A helical minibinder against a PPOX class oxidoreductase

The starting design is a three-helix binder of 63 residues that lays its second helix across a PPOX class F420-dependent oxidoreductase from Chloroflexota. All structures and binding effects described here are computed, and none has been measured.

Target sequence: MADPWASLKGAKYISLTTFRKNGTPVPTPVWFAELDSRVVVYTLDNSGKIKRIRNNAHVELAASDARGTIQGPKLQGSASIIPAGQAQRLEAALNRKYPWKRLFNLFARIRRTPRVYLDISSAS

Starting binder sequence: GLSRRDREELRDFVAMLASLGATDDEIVAIANPLHEVLEAQGKVTDDDRAEFAAEVERLIAEQ

In silico complex, binder last:
Amino acid sequence: MADPWASLKGAKYISLTTFRKNGTPVPTPVWFAELDSRVVVYTLDNSGKIKRIRNNAHVELAASDARGTIQGPKLQGSASIIPAGQAQRLEAALNRKYPWKRLFNLFARIRRTPRVYLDISSAS
Amino acid sequence: GLSRRDREELRDFVAMLASLGATDDEIVAIANPLHEVLEAQGKVTDDDRAEFAAEVERLIAEQ
């Protein structure tokens, strides 16, 4: 079976597009990792991204640089929200990939903004 | 957009990352989750994202 995420191999970031209720796309560059053939994304609870996903779990993603410049084909997916307490393997994978994430986690904790993770499955 | 206080705090955060050895690209990559913290606090919305990214770039250039 072909890997639906093959075009993400070696990518440092992805542009993750979530959708407003009216269908307006909101692309953002995000930290991501692949774990067990799934795409996992770090984000924060109560962010706009999370509010949009709670309303519409459909997402689009493409390999990108840190600024969101697209480097590969647009892929389709469905996002599930995983609380940090249930996401230890996902968190570890992202911490290994991004050295500054641990410092940022501390900053977010001080600001009382809980971490959450996305587990993205391929569409179809 | 950002208040003067929030811009000053952002400046301090960017300066700290740079002083600790983060590359420009690494600092740019933090802009999204940083914006998400501010969103969760009700300080910015998605409409502020482009301006926020530009401010992070300006702050990187100041380093």

The binder's first helix leans on a greasy target helix bearing Trp100, Leu103, Phe104 and Phe107. Its second runs from the target's Tyr13 and Arg67, past Trp31, to Leu44 and Lys49. Its third offers acidic side chains to target arginines. Each step makes one or more replacements in the baseline, the best design so far.

Step 1 makes L20R, D24P, I30L and L34Y, and this binder is predicted to outbind the baseline. In the binder, Arg20 still rests against the target's Trp100, Pro24 makes no lasting contact, and Leu30 keeps the target's Trp31 and Phe104. Binder Tyr34, in the second helix, meets the same target rings as leucine did, Phe104 and Phe107. An aromatic side chain may suit those neighbours, but the contacts change too little to explain the gain. All four replacements enter the baseline.

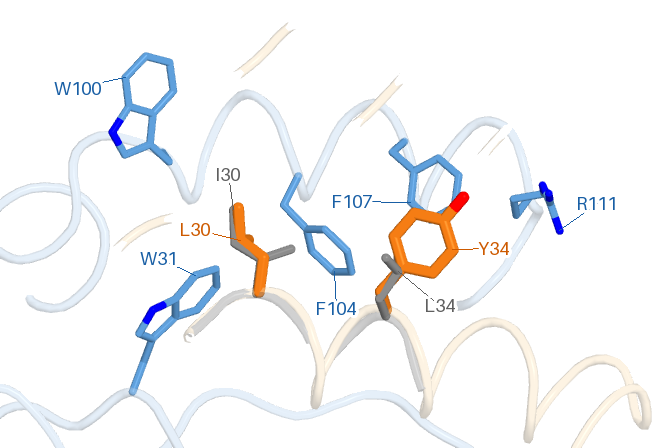
I30L and L34Y near the target's Trp31, Phe104 and Phe107, with old side chains gray, new ones orange and target residues blue. In every panel, a dashed line is a polar contact in that particular model; the discussion ignores those that don't recur across predictions.

Step 2 combines D6T, R20L, A29Q and Q41E, which the model estimates will diminish binding. Binder Thr6 gives up aspartate's salt bridge to the target's Arg111, while binder Glu41 forms one in place of glutamine's hydrogen bonds. The binder's Gln29 adds a hydrogen bond to target Trp31, and its Leu20 stays against target Trp100. Several hydrophobic contacts fade elsewhere, and no single replacement can be blamed. The baseline stands.

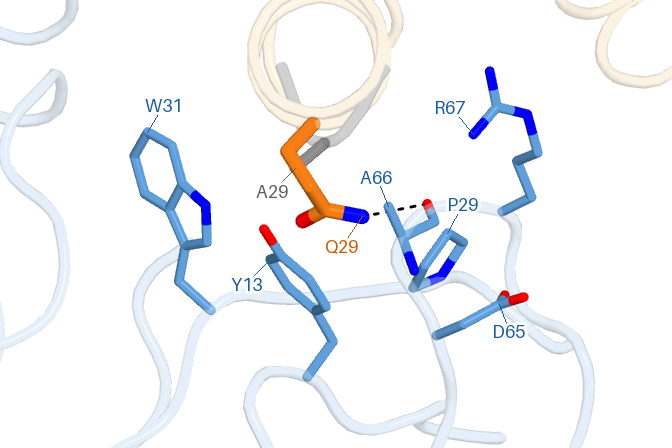
A29Q beside the target's Tyr13, Trp31 and Ala66.

Step 3 tries E36Y, and what it produces is weaker predicted binding. Glu36, in the binder's second helix, hydrogen bonds to the target's Thr43, lies against Leu44 and Ser47, and pairs with Lys49. Tyrosine touches the target's Thr28, Leu44 and Lys49 and hydrogen bonds to the backbone of Pro29, but it carries no charge. The lost salt bridge probably outweighs these additions, and glutamate stays.

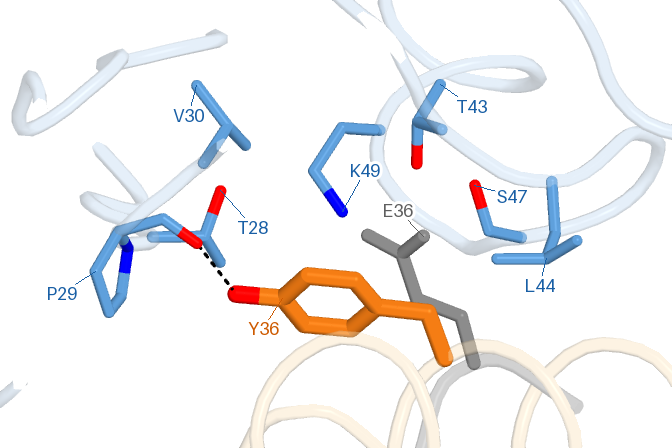
E36Y among the target's Thr28, Pro29, Thr43, Leu44 and Lys49.

Step 4 brings E9I, Y34L, V37M and Q41D, with an estimated affinity far below the baseline's. Binder Ile9 cannot keep glutamate's salt bridge to the target's Arg111, and binder Asp41 leaves that arginine for a backbone hydrogen bond with target Lys51. The binder's Leu34 only grazes target Phe104, and its Met37 loses valine's contact with target Leu44. Polar and greasy contacts erode together, so the cause is unresolved. None is kept.

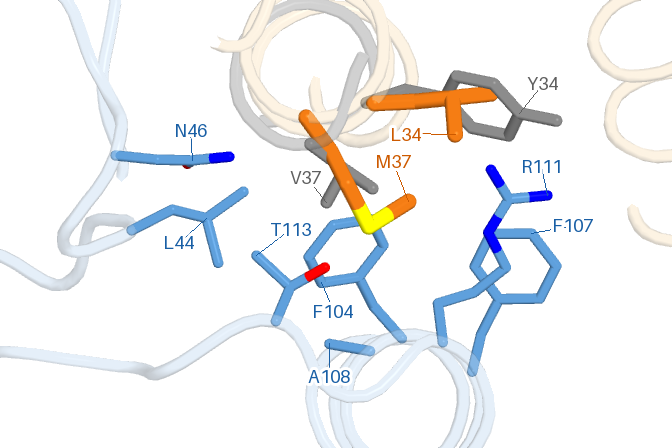
V37M and Y34L near the target's Leu44, Phe104, Phe107 and Arg111.

Step 5 is E36K, which is expected to leave the binder less able to bind. Lysine holds none of glutamate's contacts, and the binder adopts a different pose. A positive charge would plausibly be repelled by the target's Lys49. Together with the tyrosine result, this suggests that the site prefers an acid, which the baseline retains.

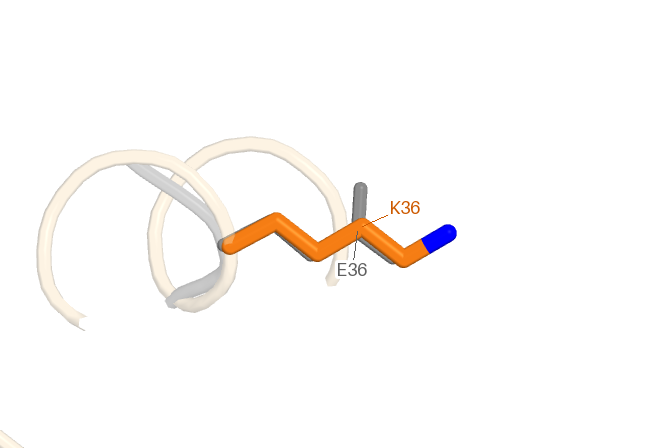
E36K with the old binder laid onto the new pose, and no target residue near enough to draw.

Step 6 asks about E9R, E26D, P33D and L38G: if they are made, the binder is predicted to bind much worse. The binder's Asp26 keeps target Trp100 and gains a salt bridge to Lys12, and its Asp33 gains one to target Arg115. However, binder Arg9 loses the pairing with target Arg111, and binder Gly38 loses a faint touch there. Asp33 also sets a charge against the target's Tyr42 and Phe104, which may be costly, as may a flexible glycine within a helix. The set is discarded.

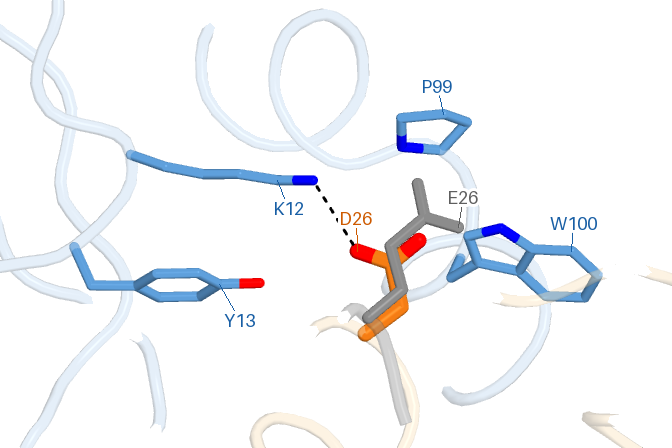
E26D beside the target's Lys12, Tyr13 and Trp100.

Step 7 makes E9A, D25Y, E36L and V37M, and this binder is predicted to fall far short of the baseline. Binder positions 9, 25 and 36 lose their salt bridges to the target's Arg111, Arg67 and Lys49, respectively. Binder Tyr25 finds target Tyr13 and Ala66 instead, while binder Met37 loses target Phe107 and Thr113. Stripping acids from a binder facing so basic a surface is a likely cause. The baseline is unchanged.

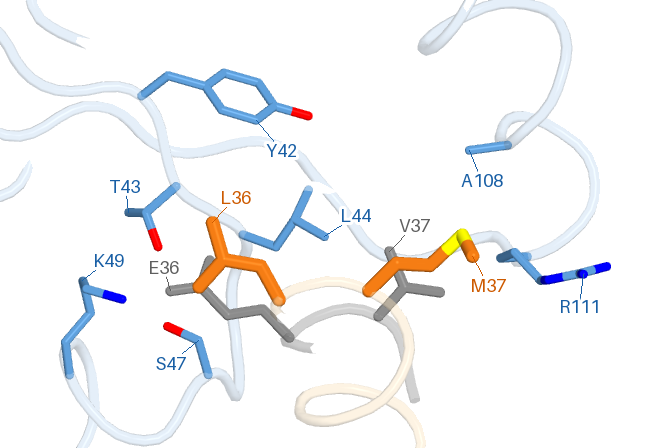
V37M and E36L near the target's Thr43, Leu44, Lys49 and Arg111.

Step 8 pairs Q41E with F52Y, which the model estimates will boost binding. At the end of the binder's second helix, glutamate exchanges glutamine's hydrogen bonds with the target's Arg111 for a salt bridge. Tyr52, in the binder's third helix, makes no lasting target contact, just like the phenylalanine before it. Charge pairing is an appealing explanation, but Q41E is never tested alone and also appeared in step 2. Both replacements join the baseline.

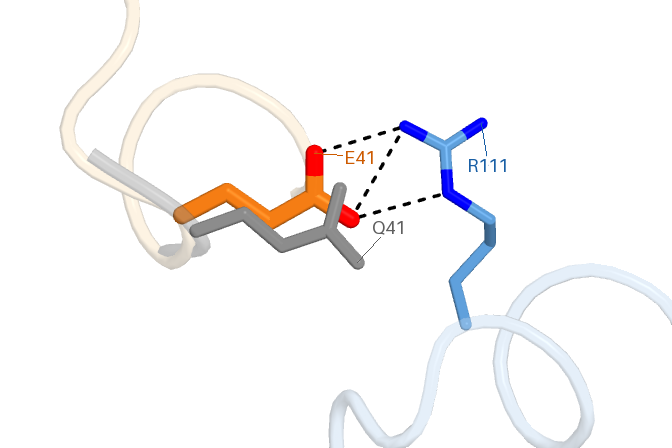
Q41E beside the target's Arg111.

Step 9 tries E26P with E41S, and what they produce is far weaker predicted binding, with no reliable placement of the binder. In the baseline, binder Glu26 hydrogen bonds to the target's Trp100 and binder Glu41 pairs with target Arg111. Proline cannot supply that side-chain hydrogen bond and serine lacks the charge, so both ends of the helix may lose their hold. Neither is kept.

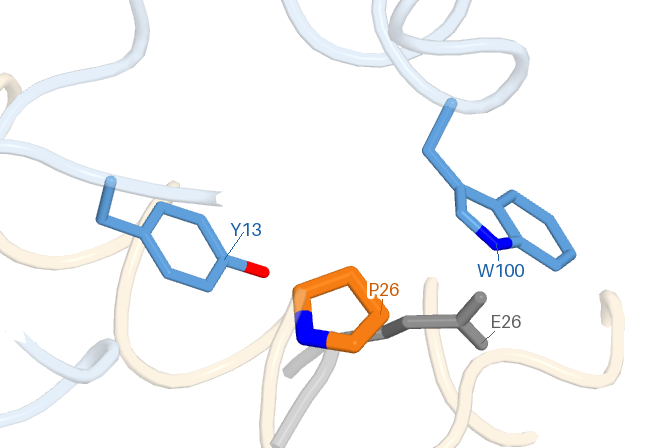
E26P near the target's Tyr13 and Trp100.

Step 10 brings N32S and A40T, with an estimated affinity far lower than the baseline's. Binder Ser32 trades asparagine's hydrogen bond to the backbone of target Ala66 for one to that of Pro29. Binder Ala40 sat against the target's Asn46, whereas threonine merely brushes that loop and its neighbours. The binder's first helix also loses contacts with target Trp100 and Leu103. The branched threonine may fit poorly, though the serine could equally be responsible. The baseline stands.

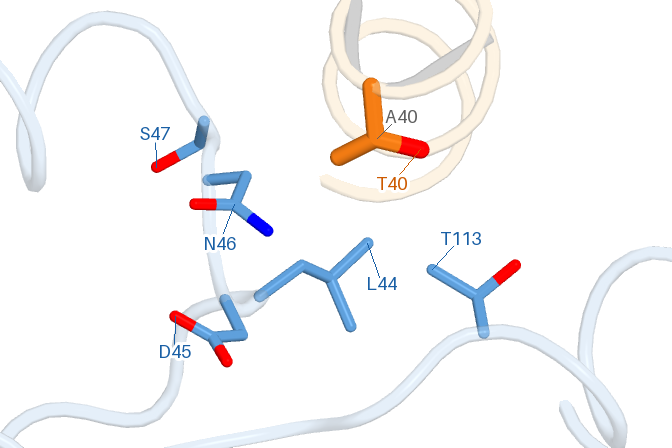
A40T beside the target's Leu44, Asp45, Asn46, Ser47 and Thr113.

Step 11 is F13L, which is expected to leave the binder less able to bind. Phe13, in the binder's first helix, nestles against the target's Phe104 and Phe107, and leucine holds neither. Being hydrophobic is apparently insufficient here, where the ring's reach and flat face seem to matter. Phenylalanine stays.

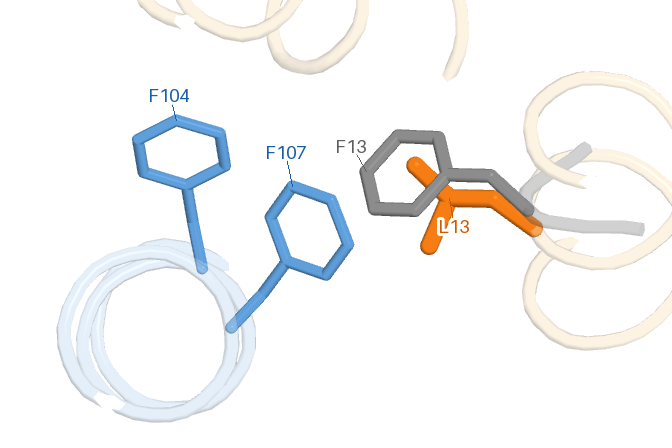
F13L beside the target's Phe104 and Phe107.

Step 12 asks about A22D and A29R: with them, the binder is predicted to bind much worse, and its position becomes uncertain. In the baseline, Ala22 in the binder's first loop touches the target's Trp100, and binder Ala29 touches target Tyr13. Larger, charged side chains may not fit against these rings. Both alanines remain.

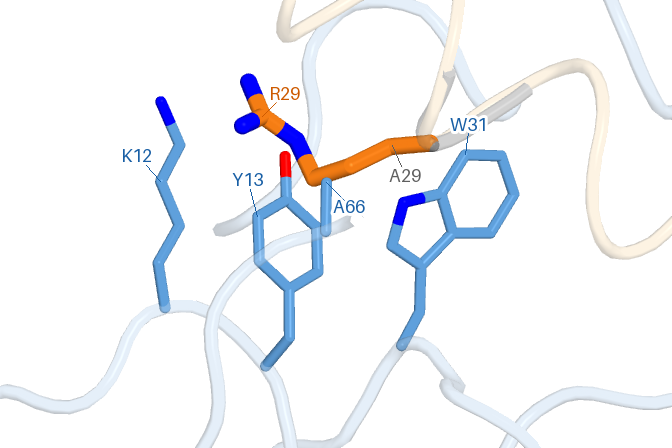
A29R near the target's Lys12, Tyr13, Trp31 and Ala66, with the variant laid onto the earlier pose.

Step 13 makes Y34D, and this binder is predicted to underperform the baseline by a wide margin. Binder Tyr34 lay against the target's Phe107, but aspartate only skims Phe104 and Ile110. The pose shifts, and binder Phe13 loses target Phe104. A short, charged side chain probably cannot cover this greasy surface, so tyrosine stays.

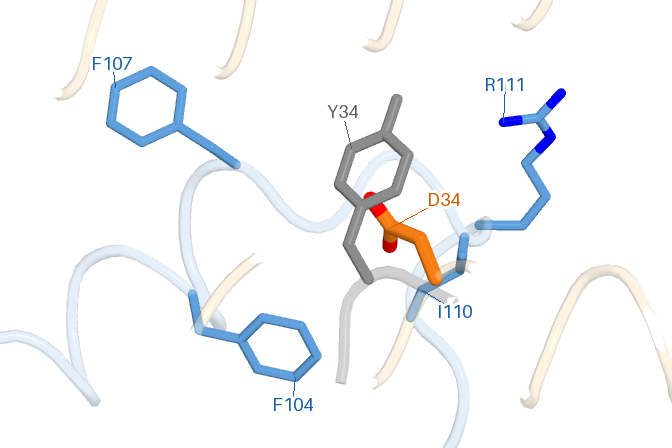
Y34D near the target's Phe104, Phe107, Ile110 and Arg111.

Step 14 pairs S19R with Y34L, which the model estimates will sharply diminish binding. Binder position 19 makes no lasting target contact either way. Binder Leu34 still reaches the target's Phe107, but binder Phe13 loses both Phe104 and Phe107. Tyrosine may help organize this aromatic cluster, although an effect of the arginine cannot be excluded. Neither is kept.

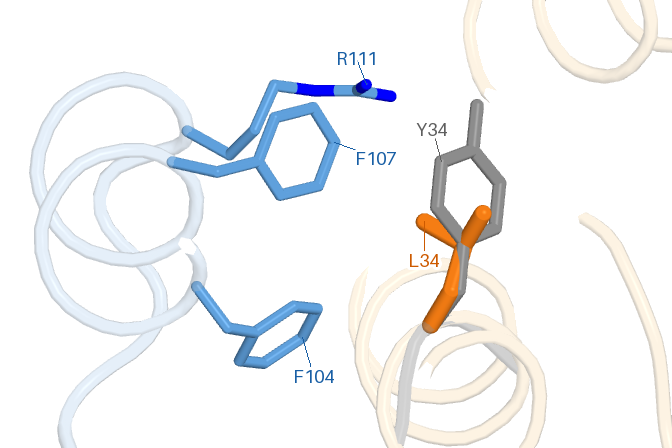
Y34L near the target's Phe104, Phe107 and Arg111.

Step 15 tries A22L, E36Q, V37I and L38I, and what they produce is far weaker predicted binding, without a dependable pose. Glutamine removes the binder charge that paired with the target's Lys49. Binder positions 22 and 37 grow where they already met target Trp100 and Leu44, respectively, while binder Leu38 had only brushed target Arg111. Lost charge and crowding are both plausible causes. The baseline is unchanged.

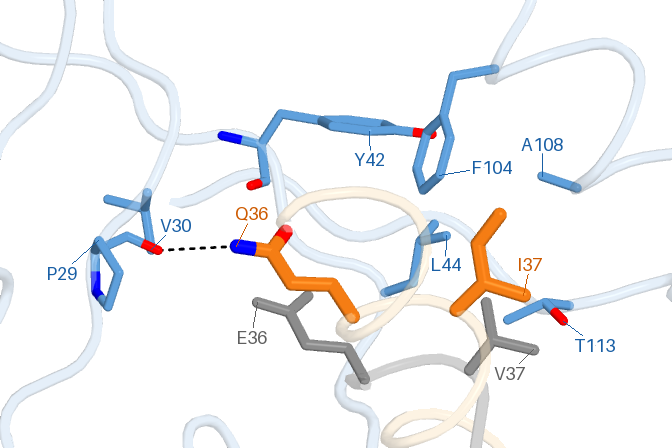
V37I and E36Q near the target's Tyr42, Leu44, Phe104 and Thr113.

Step 16 brings R20W and V37R, with an estimated affinity far beneath the baseline's. The binder settles differently. Its Trp20 leaves target Trp100 for the patch around Leu44 and Phe104 that binder Val37 occupied, while its Arg37 lands by target Trp100, near the like-charged Arg102. Arginine probably suits valine's snug site poorly, and tryptophan may favor the rearrangement. Both are dropped.

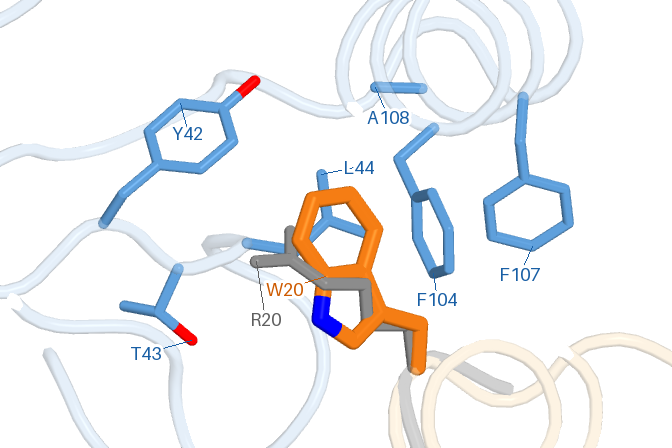
R20W among the target's Tyr42, Leu44, Phe104 and Phe107, with the old binder laid onto the new pose.

Step 17 is P33Y, which is expected to leave the binder better able to bind. Proline, midway along the binder's second helix, touched the target's Trp31 and Phe104. Tyrosine keeps both, adds Val30 and Tyr42, and hydrogen bonds to the backbone of Trp31 and Tyr42. Its ring appears to fill spare room while its hydroxyl meets the target's strands, and removing proline may also steady the helix. This replacement is carried forward.

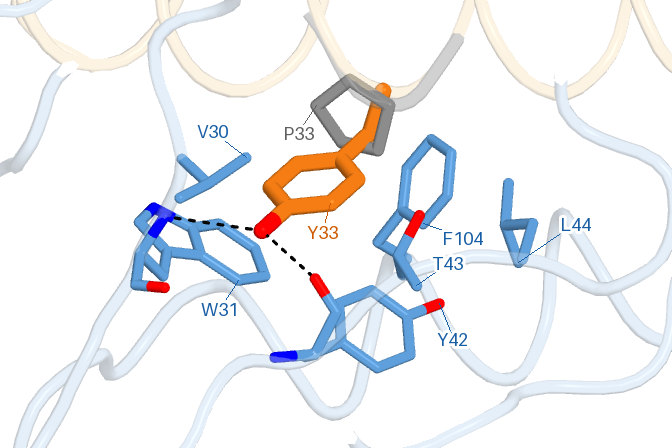
P33Y among the target's Val30, Trp31, Tyr42 and Phe104.

The best design overall therefore carries L20R, D24P, I30L, P33Y, L34Y, Q41E and F52Y. It is predicted to bind far better than the starting design, with a confidently modelled interface.

Final binder sequence: GLSRRDREELRDFVAMLASRGATPDEIVALANYYHEVLEAEGKVTDDDRAEYAAEVERLIAEQ

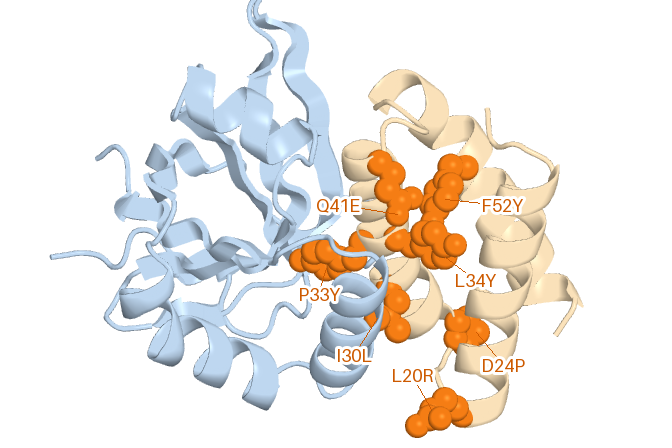
The final complex, with the target pale blue, the binder pale orange and side chains that differ from the start as orange spheres.

The predictions favor an aromatic centre with acids around it. The clearest evidence, from single replacements, supports binder Phe13 against the target's Phe104 and Phe107, binder Tyr33 reaching target Trp31 and Tyr42, binder Tyr34 against target Phe107, and binder Glu36 paired with target Lys49.

Combined replacements give more tentative support to binder Glu9 and Glu41 beside the target's Arg111, binder Glu26 at target Trp100, a compact binder Val37 against target Leu44 and Phe104, and alanines at binder positions 22, 29 and 40. The predictions disfavor shrinking the aromatic side chains, placing charge on the greasy patch, and removing or reversing the charge at position 36. New salt bridges or hydrogen bonds are not enough in themselves, since several variants gain them and are still predicted to bind worse.